Student: The target is a DUF6415 family natural product biosynthesis protein from Streptomyces: MHRIPVDTVAVLVAKTLVPYNLKPPDGEIEVLRSGLARHGEQLRGEVVRLGRADAAAAALEDWRALIGSGPENSPLGAWNHARALARAVKAFRHVIDSGPTEP

The starting antibody Fv, numbered sequentially along each chain, is: VH: EVQLVQSGAEVKKPGESLKISCKGSGYTFTDVFIGWVRQMPGKGLEWMGMIYIAISYTRYSPSFQGQVTISADKSITTAYLQWSSLKASDTAMYYCARLGPEDEFSILDPWGQGTLVTVSS VL: DIVMTQTPLSSPVTLGQPASISCRSSQSLVFPGNVNMLSWLQQRPGQPPRLLIYKASNRASGVPDRFSGSGAGTDFTLKISRVEAEDVGVYYCMQDAELPITFGGGTKVEIK

Structure prediction before any mutation:
């Protein structure tokens, strides 16, 4: 996989982190979750490759838990999962873009 | 402190184009929706649509889809409402308002001061 | 679209007396998690709308405690416990439980 376009990831995050009550239909939530999982895994790998795992420690722990457990089986489980994925992706992007803060 | 400042009043003729603006300050303006609301003379409020500034993601009311264009320039923290061909029935006060999160739920606050558009034949 | 119906259309009130405004929605405004997506706006003469109440009962910053909101589901009420001269204007209920955002027709509060 080549470079992830910034606009693509930014669009997924923006659509997912709308106010909570503006939840999209379930089909759109699944599209968001799938895109966030795919791009997030690539960004997770880049955070590690750049030696910035300490700067993103909380987001990396969250990511591992989210991918491992999947969404809760509840009316809002898929939406909550999408939003948590988006927050982790946003944190990965911030760490990558902030430049060298590696200890 | 959050503020929304709108462009000044406009007097136009039918068929002319118009673009009015709403400039935000006091926070990261690009991470919220800016909504547009019409108030025809002596009438109530009508939601026209909204834009998420950061990516120019727009959501229109069905009643206004295709009737106006909502756009933004995030580099100057400004949202726009635009007509390609004004009608006399477009005479109204137009407000922008921030539709952002409060404890993760939407809240419509603050409001701009309004832009009066008068279209006279 | 969710239809918002306000009553009364006009509420002339003696200074210092209470006012009560009703708003009914054509469908439930409850978002899962028991959050009612109903707001009340005040529009004083010649001014933009101002947020008074959000999520049915929460006062916005700077709103006096004589304003209170109540209700759930489809029936909501705004109360002004003691009307003051500065409270003259039109009050709107608003829902953002789903798009498009819709407003009630307004209730004019005026001093009698």
């Amino acid at each position: 996989m080549h470079r992830i376009p910034v606009d693509t990831v930014a669009v997924l995050v923006a659509k997912t982190l709308v106010p909570y009550n503006l939840k999209p239909p379930d089909g759109e939530i699944e599209v968001l979750r799938s895109g966030l999982a795919r791009h997030g895994e690539q960004l997770r790998g880049e955070v590690v490759r750049l030696g910035r795992a300490d700067a993103a420690a909380a987001a990396l722990e969250d990511w591992r838990a989210l991918i491992g457990s999947g969404p809760e089986n509840s009316p809002l489980g898929a939406w909550n999962h999408a939003r948590a994925l988006a927050r982790a992706v946003k944190a990965f992007r911030h760490v990558i873009d902030s430049g060298p803060t590696e200890p | 402190e959050v503020q929304l400042v709108q462009s000044g009043a406009e007097v136009k003729k039918p068929g002319e184009s118009l673009k009015i603006s709403c400039k935000g300050s006091g926070y990261t303006f690009t991470d919220v929706f800016i909504g547009w609301v019409r108030q025809m003379p002596g009438k109530g409020l009508e939601w026209m649509g909204m834009i998420y500034i950061a990516i120019s993601y727009t959501r229109y009311s069905p009643s206004f889809q295709g009737q106006v264009t909502i756009s933004a320039d995030k580099s100057i923290t400004t949202a726009y409402l635009q007509w390609s061909s004004l009608k006399a029935s477009d005479t109204a006060m137009y407000y922008c308002a921030r539709l952002g999160p409060e404890d993760e739920f939407s809240i419509l606050d603050p409001w701009g001061q309004g832009t009066l558009v008068t279209v006279s034949s | 679209d969710i239809v918002m119906t306000q009553t009364p259309l006009s509420s002339p009130v003696t200074l210092g007396q209470p006012a009560s405004i009703s708003c009914r929605s054509s469908q439930s405004l409850v978002f899962p998690g028991n959050v009612n997506m109903l707001s009340w706006l005040q529009q004083r003469p010649g001014q933009p709308p101002r947020l008074l109440i959000y999520k049915a009962s929460n006062r916005a910053s700077g709103v006096p405690d004589r304003f209170s909101g109540s209700g759930a589901g489809t029936d909501f009420t705004l109360k002004i416990s003691r009307v003051e001269a500065e409270d003259v204007g039109v009050y709107y209920c608003m829902q953002d439980a789903e798009l498009p955002i819709t407003f009630g027709g307004g209730t004019k509060v005026e001093i009698k």

Every structure and every verdict on binding here is computed, not measured.

The first candidate combines heavy Y57D and light M37S. How does it fare?

Tutor: Heavy Y57 rests against target K15, and light M37 against target N21. Replacing both is predicted to weaken binding greatly, and no reliable pose emerges. Both new side chains are shorter and more polar, so lost packing is plausible, though neither can be blamed alone. The starting design remains the parent.

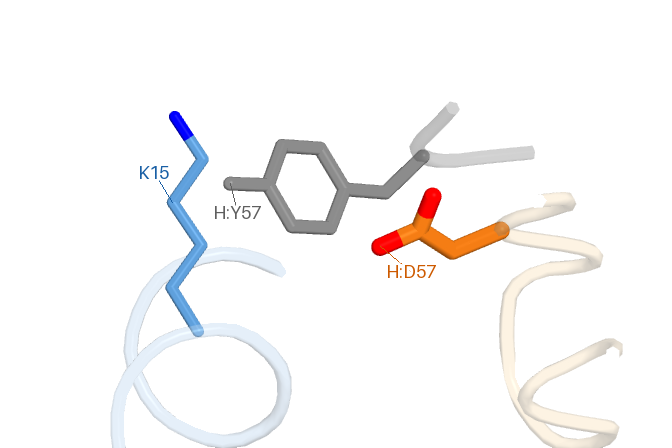
Heavy Y57D beside target K15, with the old side chain gray, the new one orange and target residues blue. Each close-up shows one of several predicted models, with close polar atoms joined by dashes; the text follows the consensus of the predictions, so the two can differ.

Student: What about light F31M?

Tutor: The phenylalanine, in CDR-L1, touches target Y20, N21 and L76. Methionine brings a large predicted gain, and this candidate becomes the parent. It keeps target Y20 and N21 but gives up L76, while light D96 adds a hydrogen bond to target N21 and heavy I55 reaches target K15. A flexible side chain may let the target loop settle better than a rigid ring does.

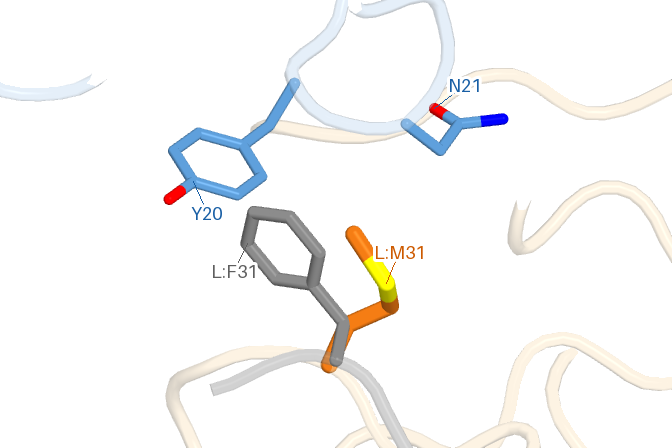
Light F31M with target Y20 and N21, the old binder overlaid on the new pose.

Student: And next door, light P32S?

Tutor: The proline lies against target Y20 and L76. With serine, predicted affinity is far lower, and the complex cannot be placed with confidence. Proline offers a nonpolar ring and restrains the backbone, and serine probably supplies neither service.

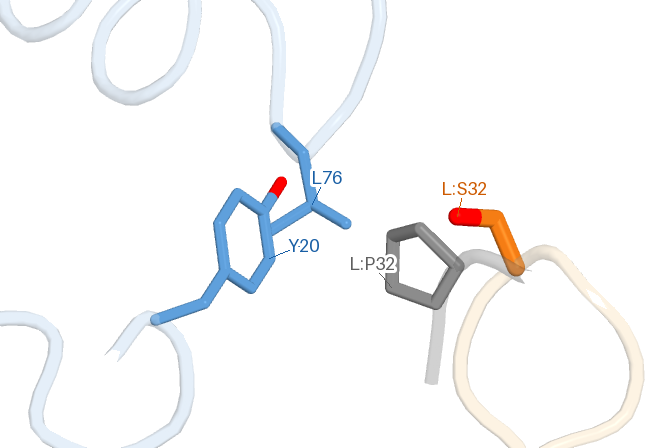
Light P32S with target Y20 and L76, the variant overlaid on the earlier pose.

Student: How do heavy M50L and R59E do together?

Tutor: Both sit in CDR-H2. Heavy M50 contacts target L22, while heavy R59 hydrogen-bonds to the backbone of target L22 and K23 and leans on P24. The calculation strongly disfavors the pair and gives no dependable pose. Glutamate cannot donate hydrogen bonds as arginine does, a likely cost, although the leucine may contribute.

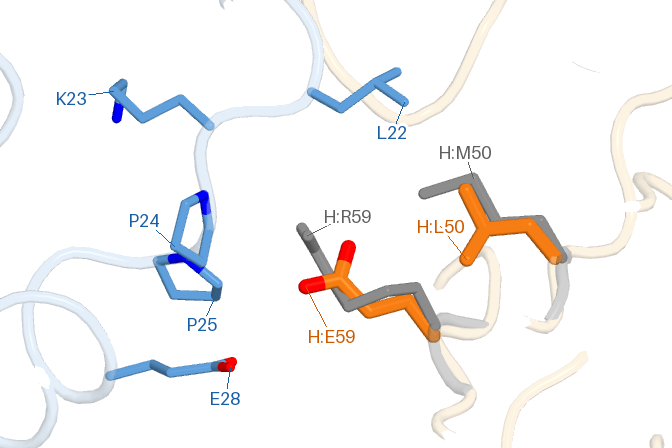
Heavy R59E and M50L near target L22, K23 and P24, the variant overlaid on the earlier pose.

Student: Suppose heavy R59F comes with heavy S106T.

Tutor: The arginine holds that same stretch of backbone, and heavy S106, in CDR-H3, touches target P19 and hydrogen-bonds to target N21 through both backbone and side chain. This candidate is expected to be a much weaker binder. Its contacts are uncertain, but phenylalanine cannot replace the arginine's hydrogen bonds, and threonine's extra methyl might crowd the target loop.

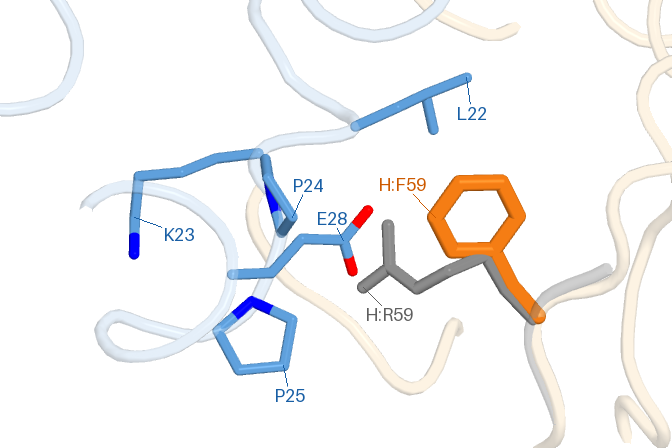
Heavy R59F near target L22, K23 and P24, the variant overlaid on the earlier pose.

Student: What does light P32I do?

Tutor: It replaces the proline beside target Y20 and L76 with a branched, nonpolar residue. The result is a large predicted loss, without a trustworthy pose. That suggests hydrophobicity alone is insufficient here, and that proline's shape or backbone restraint matters.

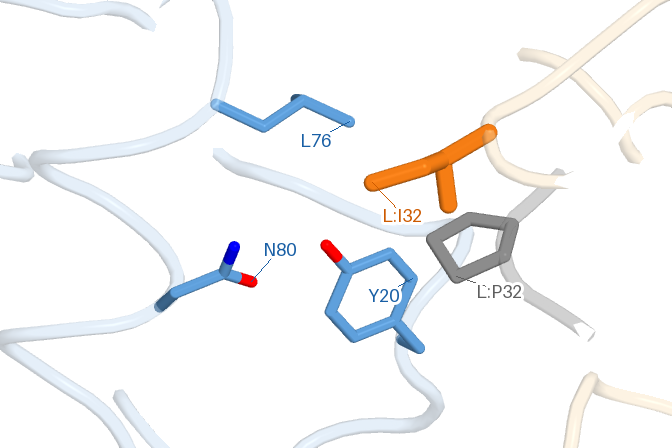
Light P32I with target Y20, L76 and N80.

Student: And light P32N alongside heavy I107T?

Tutor: Light P32 meets target Y20 and L76, whereas heavy I107 has no consistent target contact. The pair is predicted to weaken binding sharply. The asparagine retains target Y20 but loses L76, and heavy S106 loses a hydrogen bond to target N21. This fits the other replacements of that proline, though an indirect effect from the threonine is possible.

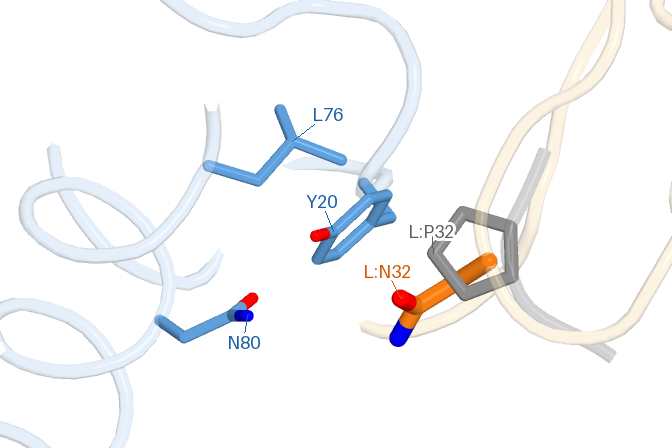
Light P32N with target Y20, L76 and N80.

Student: What happens with heavy E104P?

Tutor: This CDR-H3 glutamate forms a backbone-to-backbone hydrogen bond with target Y20 and a salt bridge with target R83. Predicted affinity is much lower with proline, and the binding geometry is unresolved. Proline removes both the charge and the backbone NH, and it may also bend the loop away from the target.

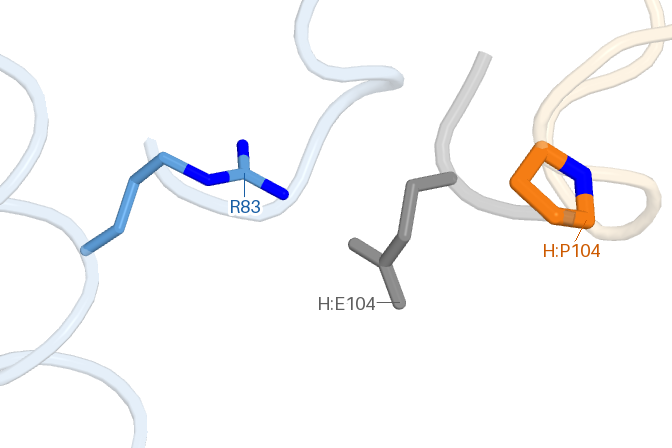
Heavy E104P with target R83, the variant overlaid on the earlier pose.

Student: How about heavy L99Y?

Tutor: That leucine, also in CDR-H3, sits against target L22. Tyrosine is heavily disfavored by the calculation, which finds no convincing arrangement. A larger ring with a polar tip may simply not fit where the two leucines meet.

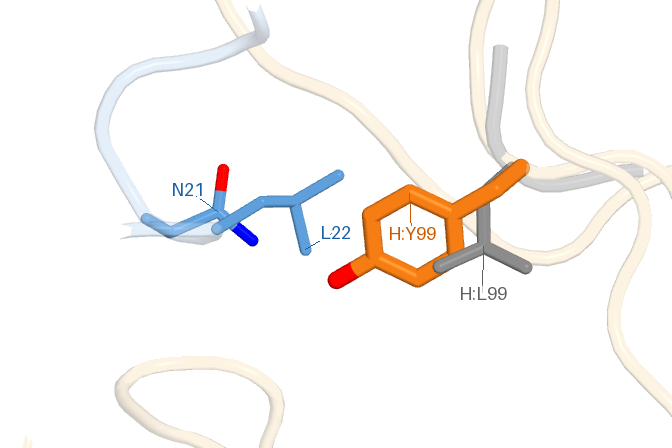
Heavy L99Y with target N21 and L22, the variant overlaid on the earlier pose.

Student: What comes of heavy S106A?

Tutor: The serine touches target P19 and hydrogen-bonds to target N21 through its backbone and hydroxyl. Alanine is predicted to strengthen binding, making this the new parent. It keeps the target P19 contact and the backbone bond and adds target L22, although heavy L99 loses target L22 and light M37 slips back from target N21. Burying a hydroxyl costs its bonds to water, so a plain methyl may suit these nonpolar neighbors better.

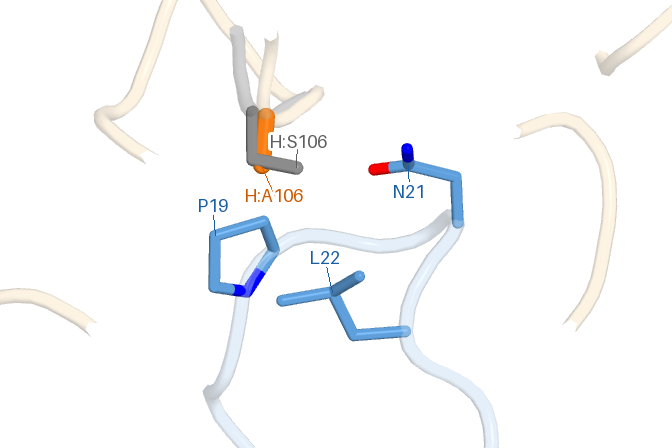
Heavy S106A with target P19, N21 and L22.

Student: And heavy A106Q at the same position?

Tutor: The alanine nestles against target P19 and L22, its backbone bonded to target N21. Glutamine gives a large predicted loss and leaves the pose in doubt. Since alanine also outranks serine, I infer a tight space suited to something small and nonpolar.

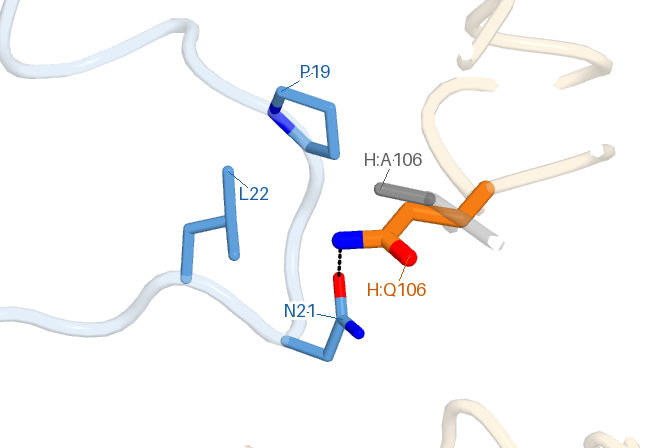
Heavy A106Q with target P19, N21 and L22.

Student: What about heavy E104T with light A97Y?

Tutor: In this parent, heavy E104 makes its backbone bond to target Y20, and light A97, in CDR-L3, only grazes target N21. A far weaker binder is expected, with no reliable contacts to inspect. Branched threonine could distort CDR-H3, or tyrosine could be too bulky, and this candidate cannot separate the two.

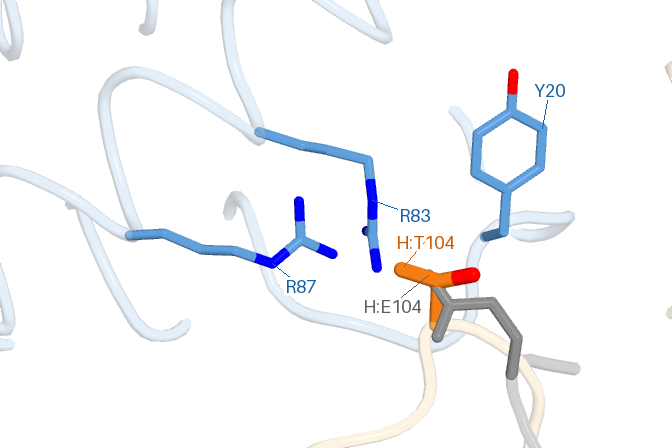
Heavy E104T with target Y20, R83 and R87.

Student: How does heavy F29S with light I101F fare?

Tutor: Neither heavy F29 in CDR-H1 nor light I101 in CDR-L3 touches the target consistently. The calculation favors the pair, and both replacements pass into the parent. Light F101 now reaches target L22, which heavy A106 relinquishes. Heavy F33 also picks up target P19, and heavy Y52 picks up target A14 and V18. The new ring plausibly fills space beside the target leucine, but heavy F29S may share the credit.

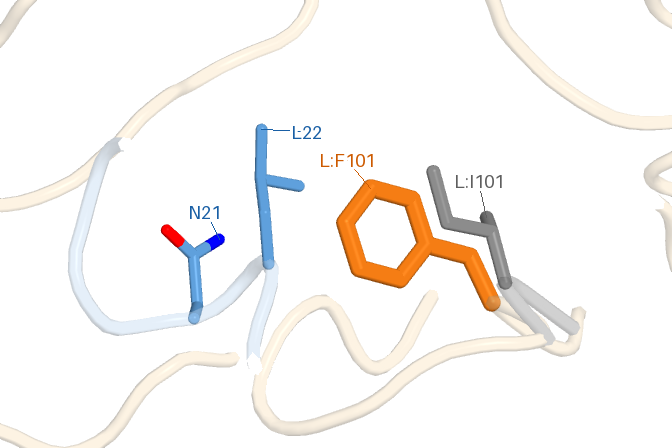
Light I101F with target N21 and L22.

Student: What follows from heavy Y57P and F105H?

Tutor: Heavy Y57 lies against target K15 and E28, hydrogen-bonding to the latter, and heavy F105 covers target Y20 and N21. Predicted affinity is lower with this pair. Proline keeps only target K15, and histidine only target N21. Heavy R59 gains a salt bridge to target E28 but loses its hold on target L22 and P24, amid other contact changes. The new interactions apparently fail to repay what the two larger rings provide.

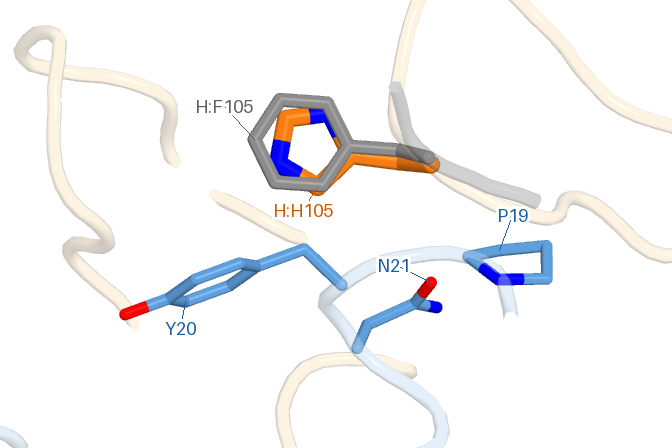
Heavy F105H with target P19, Y20 and N21.

Student: And heavy R59L together with heavy E104Y?

Tutor: Both original residues bond to target backbone, the arginine at L22 and K23 and the glutamate at Y20. The predicted loss is large. The pose shifts, the leucine finds no lasting contact, and the tyrosine merely brushes target Y20. Heavy F33 and M50 also lose target L22. Those hydrogen bonds may be what keeps the target loop aligned.

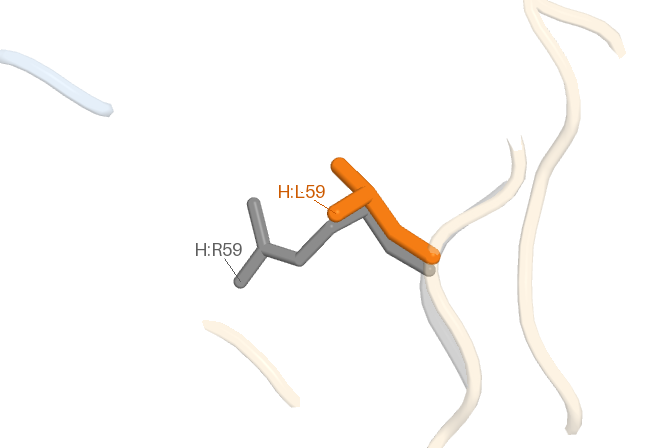
Heavy R59L, with the old binder overlaid on the new pose.

Student: What does heavy M50V do?

Tutor: The methionine touches target L22. With valine, predicted binding is essentially unchanged, and the parent stays. Valine makes no regular target contact, so this one seems dispensable, perhaps because other side chains also surround the target leucine.

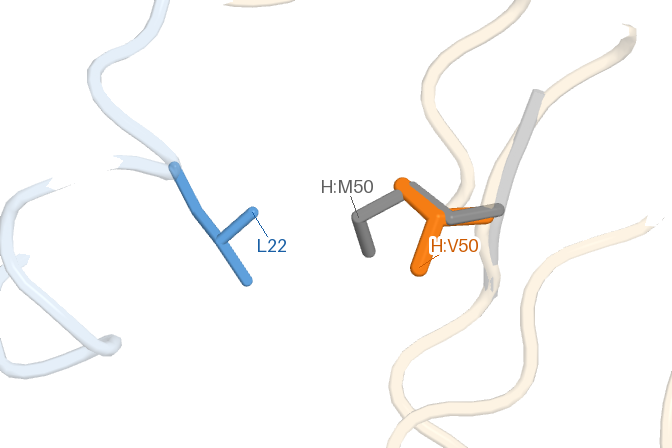
Heavy M50V with target L22.

Student: How about light M37L plus light A97K?

Tutor: Both original residues only skim target N21. Together the replacements are predicted to weaken binding greatly. The leucine now sits against target N21, and the lysine makes glancing contact with target N21 and L22. These contacts do not explain the loss, although a partly buried lysine charge is one possibility.

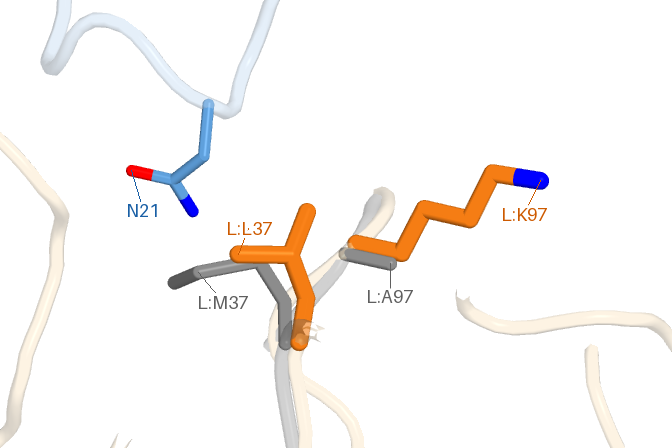
Light M37L and A97K with target N21, the old binder overlaid on the new pose.

Student: And light D96E?

Tutor: This CDR-L3 aspartate hydrogen-bonds through its backbone to target N21. Predicted affinity is about level with glutamate, so the parent is retained. The same bond persists, probably because it depends little on side-chain length.

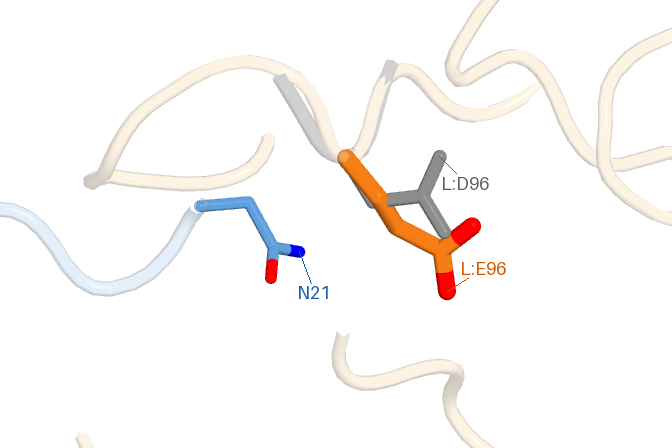
Light D96E with target N21.

Student: Which design comes out best overall?

Tutor: The one carrying light F31M and I101F with heavy F29S and S106A. It has a confidently modelled interface and is expected to be a much stronger binder than the start: VH: EVQLVQSGAEVKKPGESLKISCKGSGYTSTDVFIGWVRQMPGKGLEWMGMIYIAISYTRYSPSFQGQVTISADKSITTAYLQWSSLKASDTAMYYCARLGPEDEFAILDPWGQGTLVTVSS VL: DIVMTQTPLSSPVTLGQPASISCRSSQSLVMPGNVNMLSWLQQRPGQPPRLLIYKASNRASGVPDRFSGSGAGTDFTLKISRVEAEDVGVYYCMQDAELPFTFGGGTKVEIK

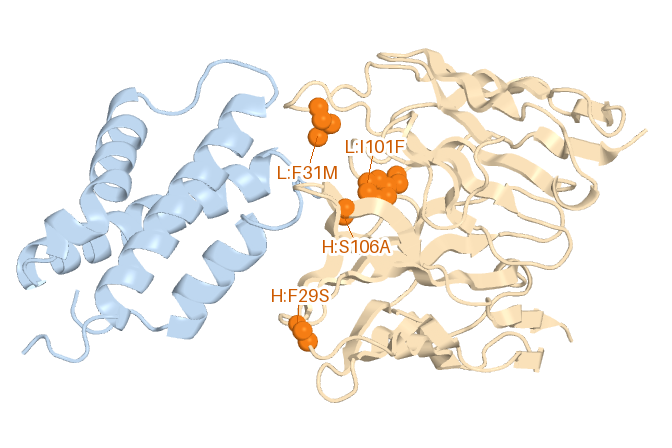
The whole final complex, with the target pale blue, the binder pale orange and side chains that differ from the start as orange spheres.

Student: So what does this target want from a binder?

Tutor: The predictions favor a close fit around the target loop from V18 to P24. Hydrogen bonds come from the heavy R59 side chain to the backbone of target L22 and K23, from the heavy E104 backbone to target Y20, and from the backbones of heavy A106 and light D96 to target N21.

Around these, they favor nonpolar side chains of suitable size. Target Y20 is met by flexible methionine at light 31, proline at light 32 and phenylalanine at heavy 105, while small alanine at heavy 106 fits beside target P19. Target L22 is enclosed by heavy F33 and L99 and light L99 and F101. Tyrosines at heavy 52 and 57 extend the interface onto the flanking helices.

There is some freedom for valine at heavy 50 and glutamate at light 96. The calculation disfavors replacing light P32, enlarging heavy L99 or A106, and putting proline at heavy 104. Every candidate lacking heavy R59 or Y57, or enlarging light A97, is also disfavored, though that evidence comes only from paired replacements.